Student: The target is the bacterial addiction module toxin RelE: MAGDPTAWTVEWHTTASGQRPLRTFLEGLAGRNREEAIALIELVGRWGNQLRPPRSKPLGGRLFESRGHDVRIFYTFRPGRRIVLLDGLVKKRDQIPHDVLALVRRYQSEAEATSAR

The starting nanobody, numbered sequentially along its chain, is: QVQLQESGGGLVQAGGSLKLSCTASGLTLSKYSTGWFRQIARKKREFVASISGYFGDTNYLDSVKGRFIISRDDAKNTLYLQMNSLKPEDTAVYYCAALVPTLESEIVIPYYYWGQGTQVTVSS

The predicted pose of the binder on its target:
Amino acid sequence: MAGDPTAWTVEWHTTASGQRPLRTFLEGLAGRNREEAIALIELVGRWGNQLRPPRSKPLGGRLFESRGHDVRIFYTFRPGRRIVLLDGLVKKRDQIPHDVLALVRRYQSEAEATSAR
Amino acid sequence: QVQLQESGGGLVQAGGSLKLSCTASGLTLSKYSTGWFRQIARKKREFVASISGYFGDTNYLDSVKGRFIISRDDAKNTLYLQMNSLKPEDTAVYYCAALVPTLESEIVIPYYYWGQGTQVTVSS
């Protein structure tokens, strides 16, 4: 039978050089952090823009943070019920490092420019 | 081989209760989002309730909130749906489902496993 009518298409951001920052992040994880990251990705794909706190936090400018206990996953929305996974972080403090956020904003801009067509 | 098997359906009078079970083999239910869907005659399959794997968050169709309770027994690899205060409009075939994300492609694609369904009939 037909699946979930609210399903979102979830994509890895791919840089111009072909790197996939979130996929690389996930591949470097083990144990509970990996399980948590996979669970967050599933929740983002299942719920999309209906994912609520504490699992989702808007960061402004259509940038979002999916939040586990230790893992953060950054994502943005694109037309056509698409979600682009930008990067991830195992947080050691409450605040996201400024340089990480700047990098994620750059990835967001790249993803938005690529899917302009 | 993944299999999901529902049980616990049957005929019950309005106001009554039933508890559905879904036992999985080939898949650890607690690792994935799992849930219940139903198909009312001549209508599309609709979401009823879910429980997320890692975090354990539950979600419900508005019309069943407060009446239905989803739960999971990890030791038995079994998903449950306690259905209370049943109404004739709850009559449907109830399906167990598990959502498994596929992380191997350009796109993260969910793969759904479905049970065969169990009939629930609520008489007035």

Tutor: All structures and outcomes here are computational predictions, judged at the interface, rather than measurements.

Student: The binder's Y54, in CDR2, hydrogen-bonds to target R32 and E36 and rests against E35, E36 and A39. Assume Y54→F is introduced. Is binding predicted to drop?

Tutor: No, it's predicted to rise, and this candidate becomes the parent, the design that new substitutions build on. F54 gives up the hydrogen bonds but lies against target R32, E35, E36 and H69. The ring seems to be what counts, and the hydroxyl's bonds may not repay the cost of shedding water.

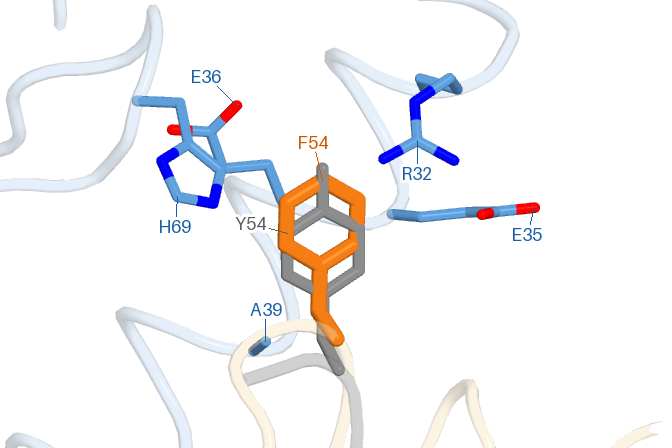
Y54→F, with the old side chain in gray, the new in orange, and target R32, E35, E36, A39 and H69 in blue. These views use one predicted model apiece and draw its polar contacts as dashes; the description keeps to bonds found in a majority of the models.

Student: In CDR3, P101 touches target I38 and E42, while L103 touches target W12 and I38. Is the candidate with P101→H and L103→W a stronger binder?

Tutor: No, it's predicted to be far weaker, so the parent stays. Both positions lose target I38: H101 keeps E42, and W103 meets W12, L26 and I41. Binder S33 also loses its hydrogen bond to target E42. The larger rings may fit poorly, though neither can be blamed alone.

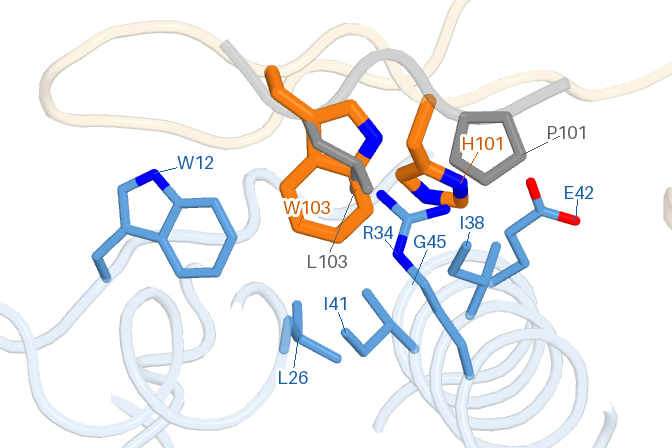
P101→H and L103→W among target W12, L26, I38, I41 and E42.

Student: F55 in CDR2 nestles among target E36, A39, L40, L43, R55, G68 and H69, and Y112 in CDR3 touches target M1. With F55→E and Y112→A, does the candidate bind more tightly than the parent?

Tutor: No, far less tightly in the prediction, and both are discarded. The binder can't be placed reliably, leaving no new contacts to interpret. A charge in a largely nonpolar patch is a plausible cause, but this pair doesn't isolate it.

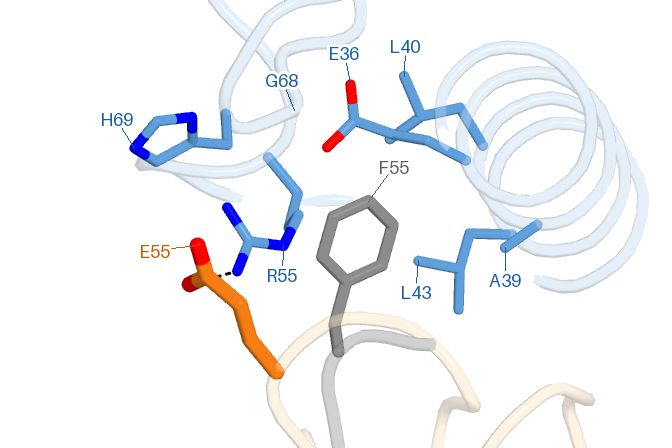
F55→E with target A39, L40, L43, R55 and H69.

Student: D57 in CDR2 forms a salt bridge with target R55. Suppose D57→Y is made. Is binding predicted to drop?

Tutor: Yes, it's predicted to drop sharply, so D57 stays. No dependable bound arrangement emerges. Tyrosine cannot supply the negative charge and is much bulkier, and either difference could be responsible.

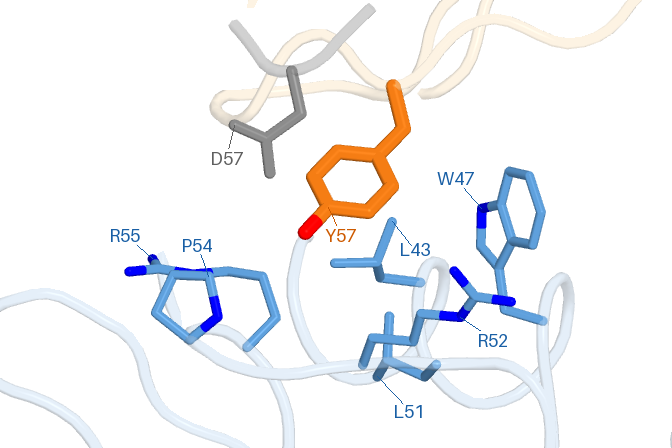
D57→Y with target L43, W47, P54 and R55.

Student: In CDR3, E104 only grazes target R23, and P110 has no consistent partner. Do E104→G and P110→F make a stronger binder?

Tutor: Yes, a stronger one by prediction, and this is the new parent. The G104 backbone hydrogen-bonds to target W12 and R23, while binder S105 loses its bond to W12. F110 settles against target V10, E42 and G45, and the binder's framework F47 gains target R46 and W47. Glycine may let the loop bend closer while phenylalanine covers unused surface, but their contributions can't be separated.

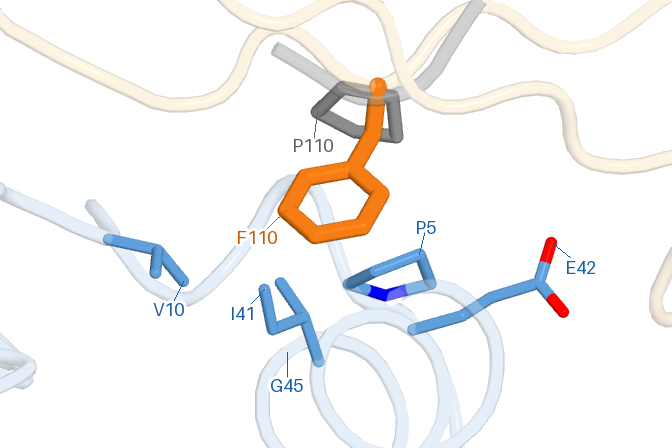
P110→F with target P5, V10, I41, E42 and G45.

Student: S105 in CDR3 makes a backbone hydrogen bond to target R20. Does the S105→L candidate bind more tightly than the parent?

Tutor: No, it's predicted to bind about as tightly, and serine is kept. Leucine makes the same backbone bond, which probably explains why the side chain matters little.

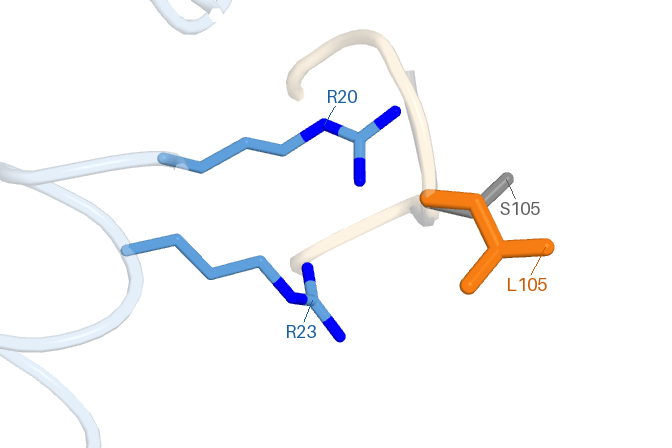
S105→L with target R20 and R23.

Student: Binder G104 bonds to target W12 and R23, and binder F110 covers target V10, E42 and G45. Assume G104→E and F110→M are introduced. Is binding predicted to drop?

Tutor: Yes, it's predicted to drop, so the parent stands. E104 keeps only the backbone bond to target R23, and M110 touches target I41, E42 and G45 but not V10. Binder S105 switches its bond from target R20 to W12, while binder E106 loses a backbone bond to W12. The loop may sit less well without glycine's flexibility, the aromatic ring, or both.

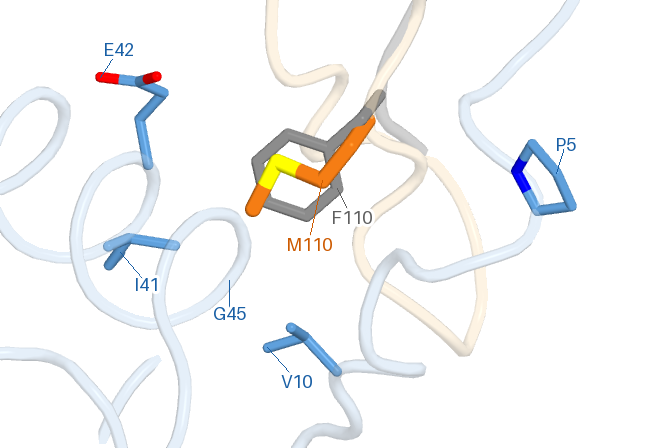
F110→M with target V10, I41, E42 and G45.

Student: S50 in CDR2 just brushes target R46 and W47. Is the S50→T candidate a stronger binder?

Tutor: No, it's expected to bind about as well, and it isn't adopted. Threonine meets the same residues just as faintly, so its extra methyl apparently finds little to hold.

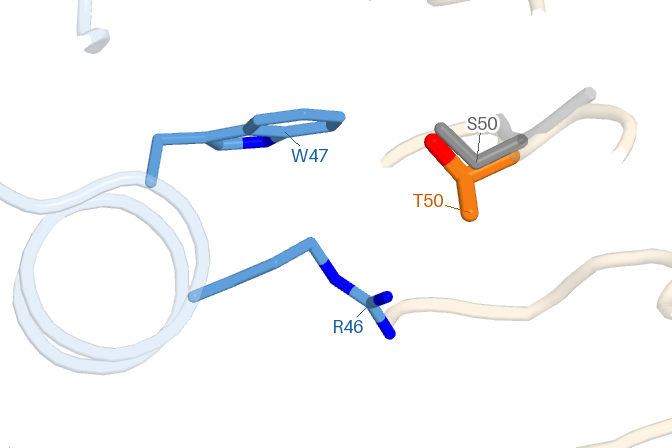
S50→T with target R46 and W47.

Student: Binder F54 lies along target R32, E35, E36 and A39. Does the F54→G candidate bind more tightly than the parent?

Tutor: No, less tightly as modelled, so F54 remains. Glycine makes no lasting contact. Taken with the tyrosine comparison, this suggests that the target helix suits a plain ring, which can rest on the carbon stretches of its charged side chains.

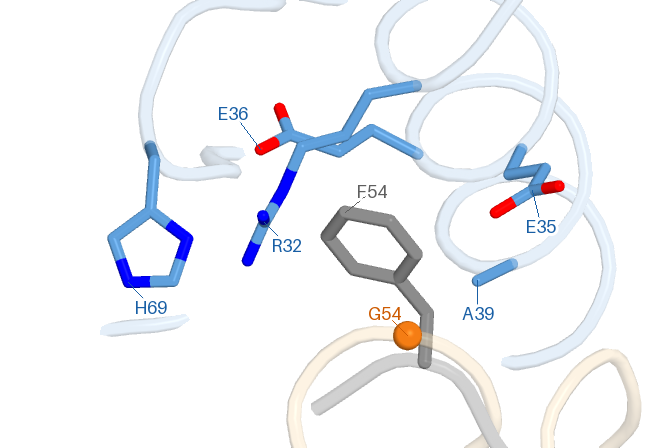
F54→G with target R32, E35, E36 and A39.

Student: Binder F55 occupies the patch around target A39, L40 and L43, bordered by E36, R55, G68 and H69. Suppose F55→Q is made alone. Is binding predicted to drop?

Tutor: Yes, a large drop is predicted, and the parent is retained. Q55 hydrogen-bonds to target R55 but loses the ring's packing, and binder F47 and F54 lose contacts too. A polar bond seems a poor exchange for burying nonpolar surface, which also fits the earlier candidate carrying glutamate here.

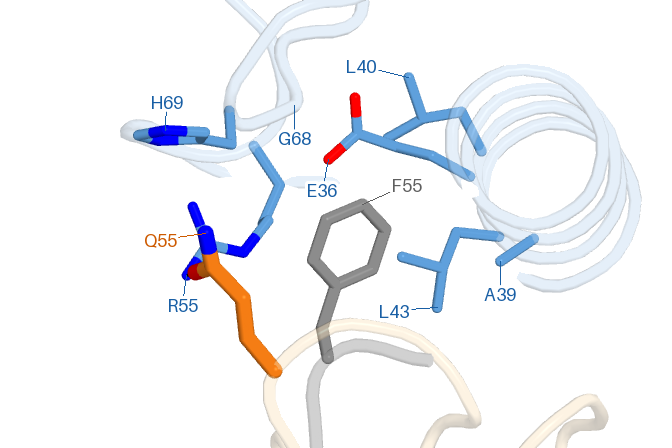
F55→Q with target E36, A39, L40, L43 and R55.

Student: In the current parent, P101 makes only glancing contact with target I38 and E42. Is the P101→V candidate a stronger binder?

Tutor: Yes, it's predicted to be stronger, and it becomes the parent. V101 sits firmly against both residues. Binder E106 gains a salt bridge with target R20, though it loses its backbone bond to W12. A compact, branched side chain probably fills this space better than proline, whereas histidine, in the earlier pair, lacked the contact with target I38.

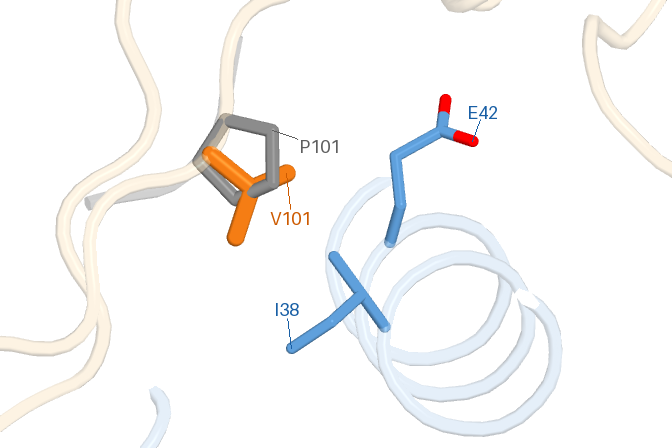
P101→V with target I38 and E42.

Student: Binder D57 pairs with target R55, and binder Y112 skims target G3, D4 and R46. With D57→E and Y112→V, does the candidate bind more tightly than the parent?

Tutor: No, about as tightly by prediction, so neither is carried forward. E57 preserves the salt bridge, and V112 has no stable contact. The binder shifts, its I107 and I109 gaining contacts as its E106 and V108 lose some. These changes may cancel out, and the result is consistent with charge being what matters at position 57.

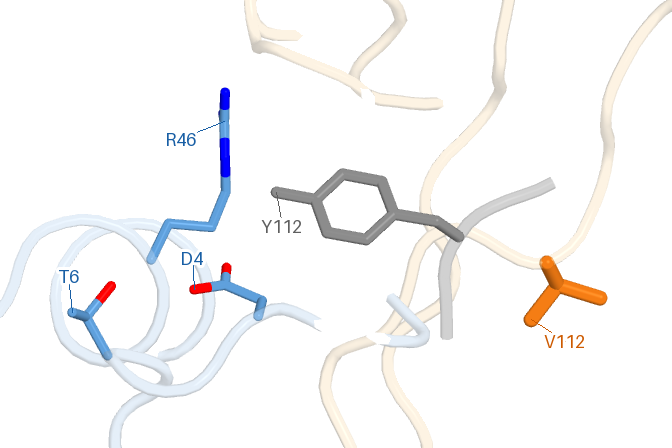
Y112→V with target D4, T6 and R46.

Student: E106 in CDR3 has that salt bridge with target R20. Assume E106→D is introduced. Is binding predicted to drop?

Tutor: No, it's predicted to stay level, and the parent keeps glutamate. Aspartate makes the same bridge, perhaps because the long, flexible arginine can accommodate a shorter partner.

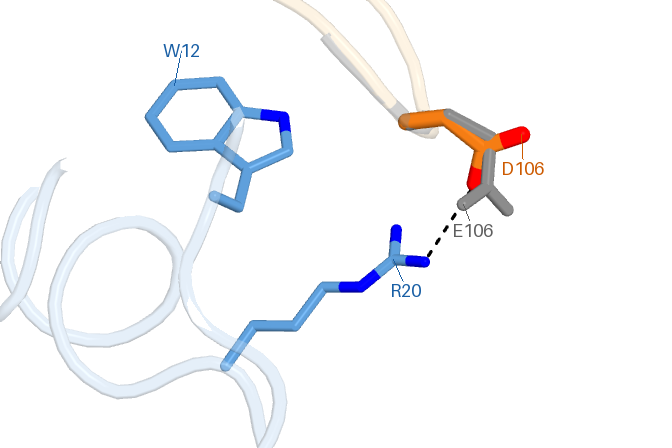
E106→D with target W12 and R20.

Student: I107 in CDR3 leans on V10 and E11 in a target strand. Is the I107→T candidate a stronger binder?

Tutor: No, its predicted binding is much the same, so isoleucine stays. T107 touches the same residues, and binder F110 picks up target P5. Both side chains branch next to the backbone, and that shape may be enough here.

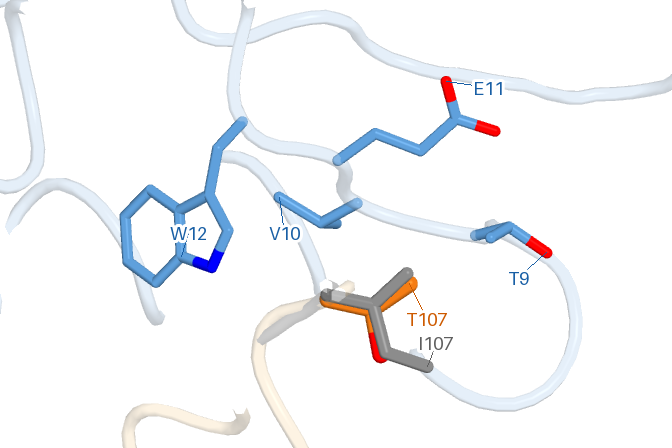
I107→T with target T9, V10, E11 and W12.

Student: V108 in CDR3 bonds backbone to backbone with target V10 and fits against V10, W12 and I41. Does the V108→W candidate bind more tightly than the parent?

Tutor: No, it's predicted to bind far less tightly, and valine is kept. W108 retains those contacts and also reaches target L26, I38 and L85. However, binder V101 loses target I38, and binder L103 and G104 lose their hold on target W12. The bulky ring probably gains its contacts by displacing its neighbors.

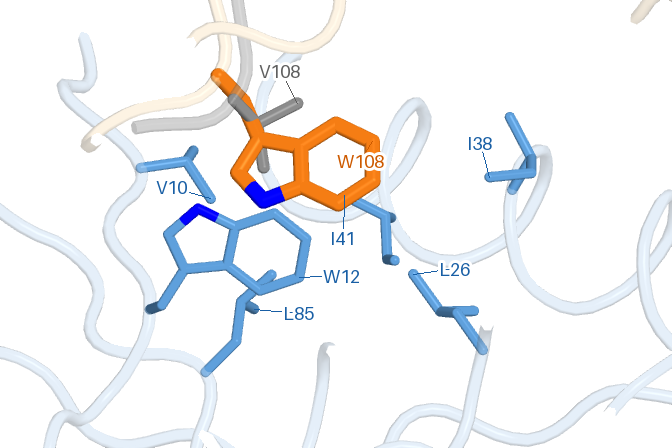
V108→W with target V10, W12, L26, I38, I41 and L85.

Student: Which design is best overall?

Tutor: The one carrying Y54→F, P101→V, E104→G and P110→F. It has a confidently modelled interface and is predicted to bind far better than the starting nanobody: QVQLQESGGGLVQAGGSLKLSCTASGLTLSKYSTGWFRQIARKKREFVASISGFFGDTNYLDSVKGRFIISRDDAKNTLYLQMNSLKPEDTAVYYCAALVVTLGSEIVIFYYYWGQGTQVTVSS

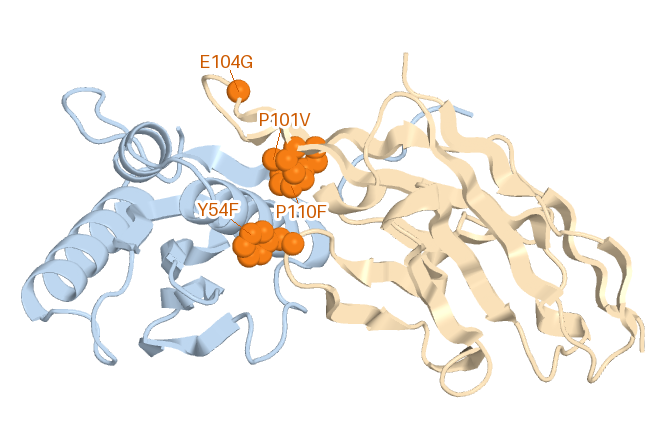
The final complex, with the target in pale blue, the binder in pale orange, and side chains changed from the start as orange spheres.

Student: What does this target want from a binder?

Tutor: In CDR2, the predictions favor phenylalanine at 54 along the target's R32 to A39 stretch, phenylalanine at 55 against target L40 and L43, and an acid at 57 facing target R55.

In CDR3, they favor modest nonpolar side chains, V101, L103 and V108, around target W12, I38 and I41, supported by backbone bonds to target V10, W12 and R23. G104 and F110 are favored as a pair. Either acid serves at binder position 106, and the substitutions tried at 50, 105 and 107 make little difference.

The predictions argue against removing the binder's ring at 54, putting a polar residue at 55, swapping the acid at 57 for tyrosine, or crowding CDR3 with large rings at 108 or at 101 and 103 together.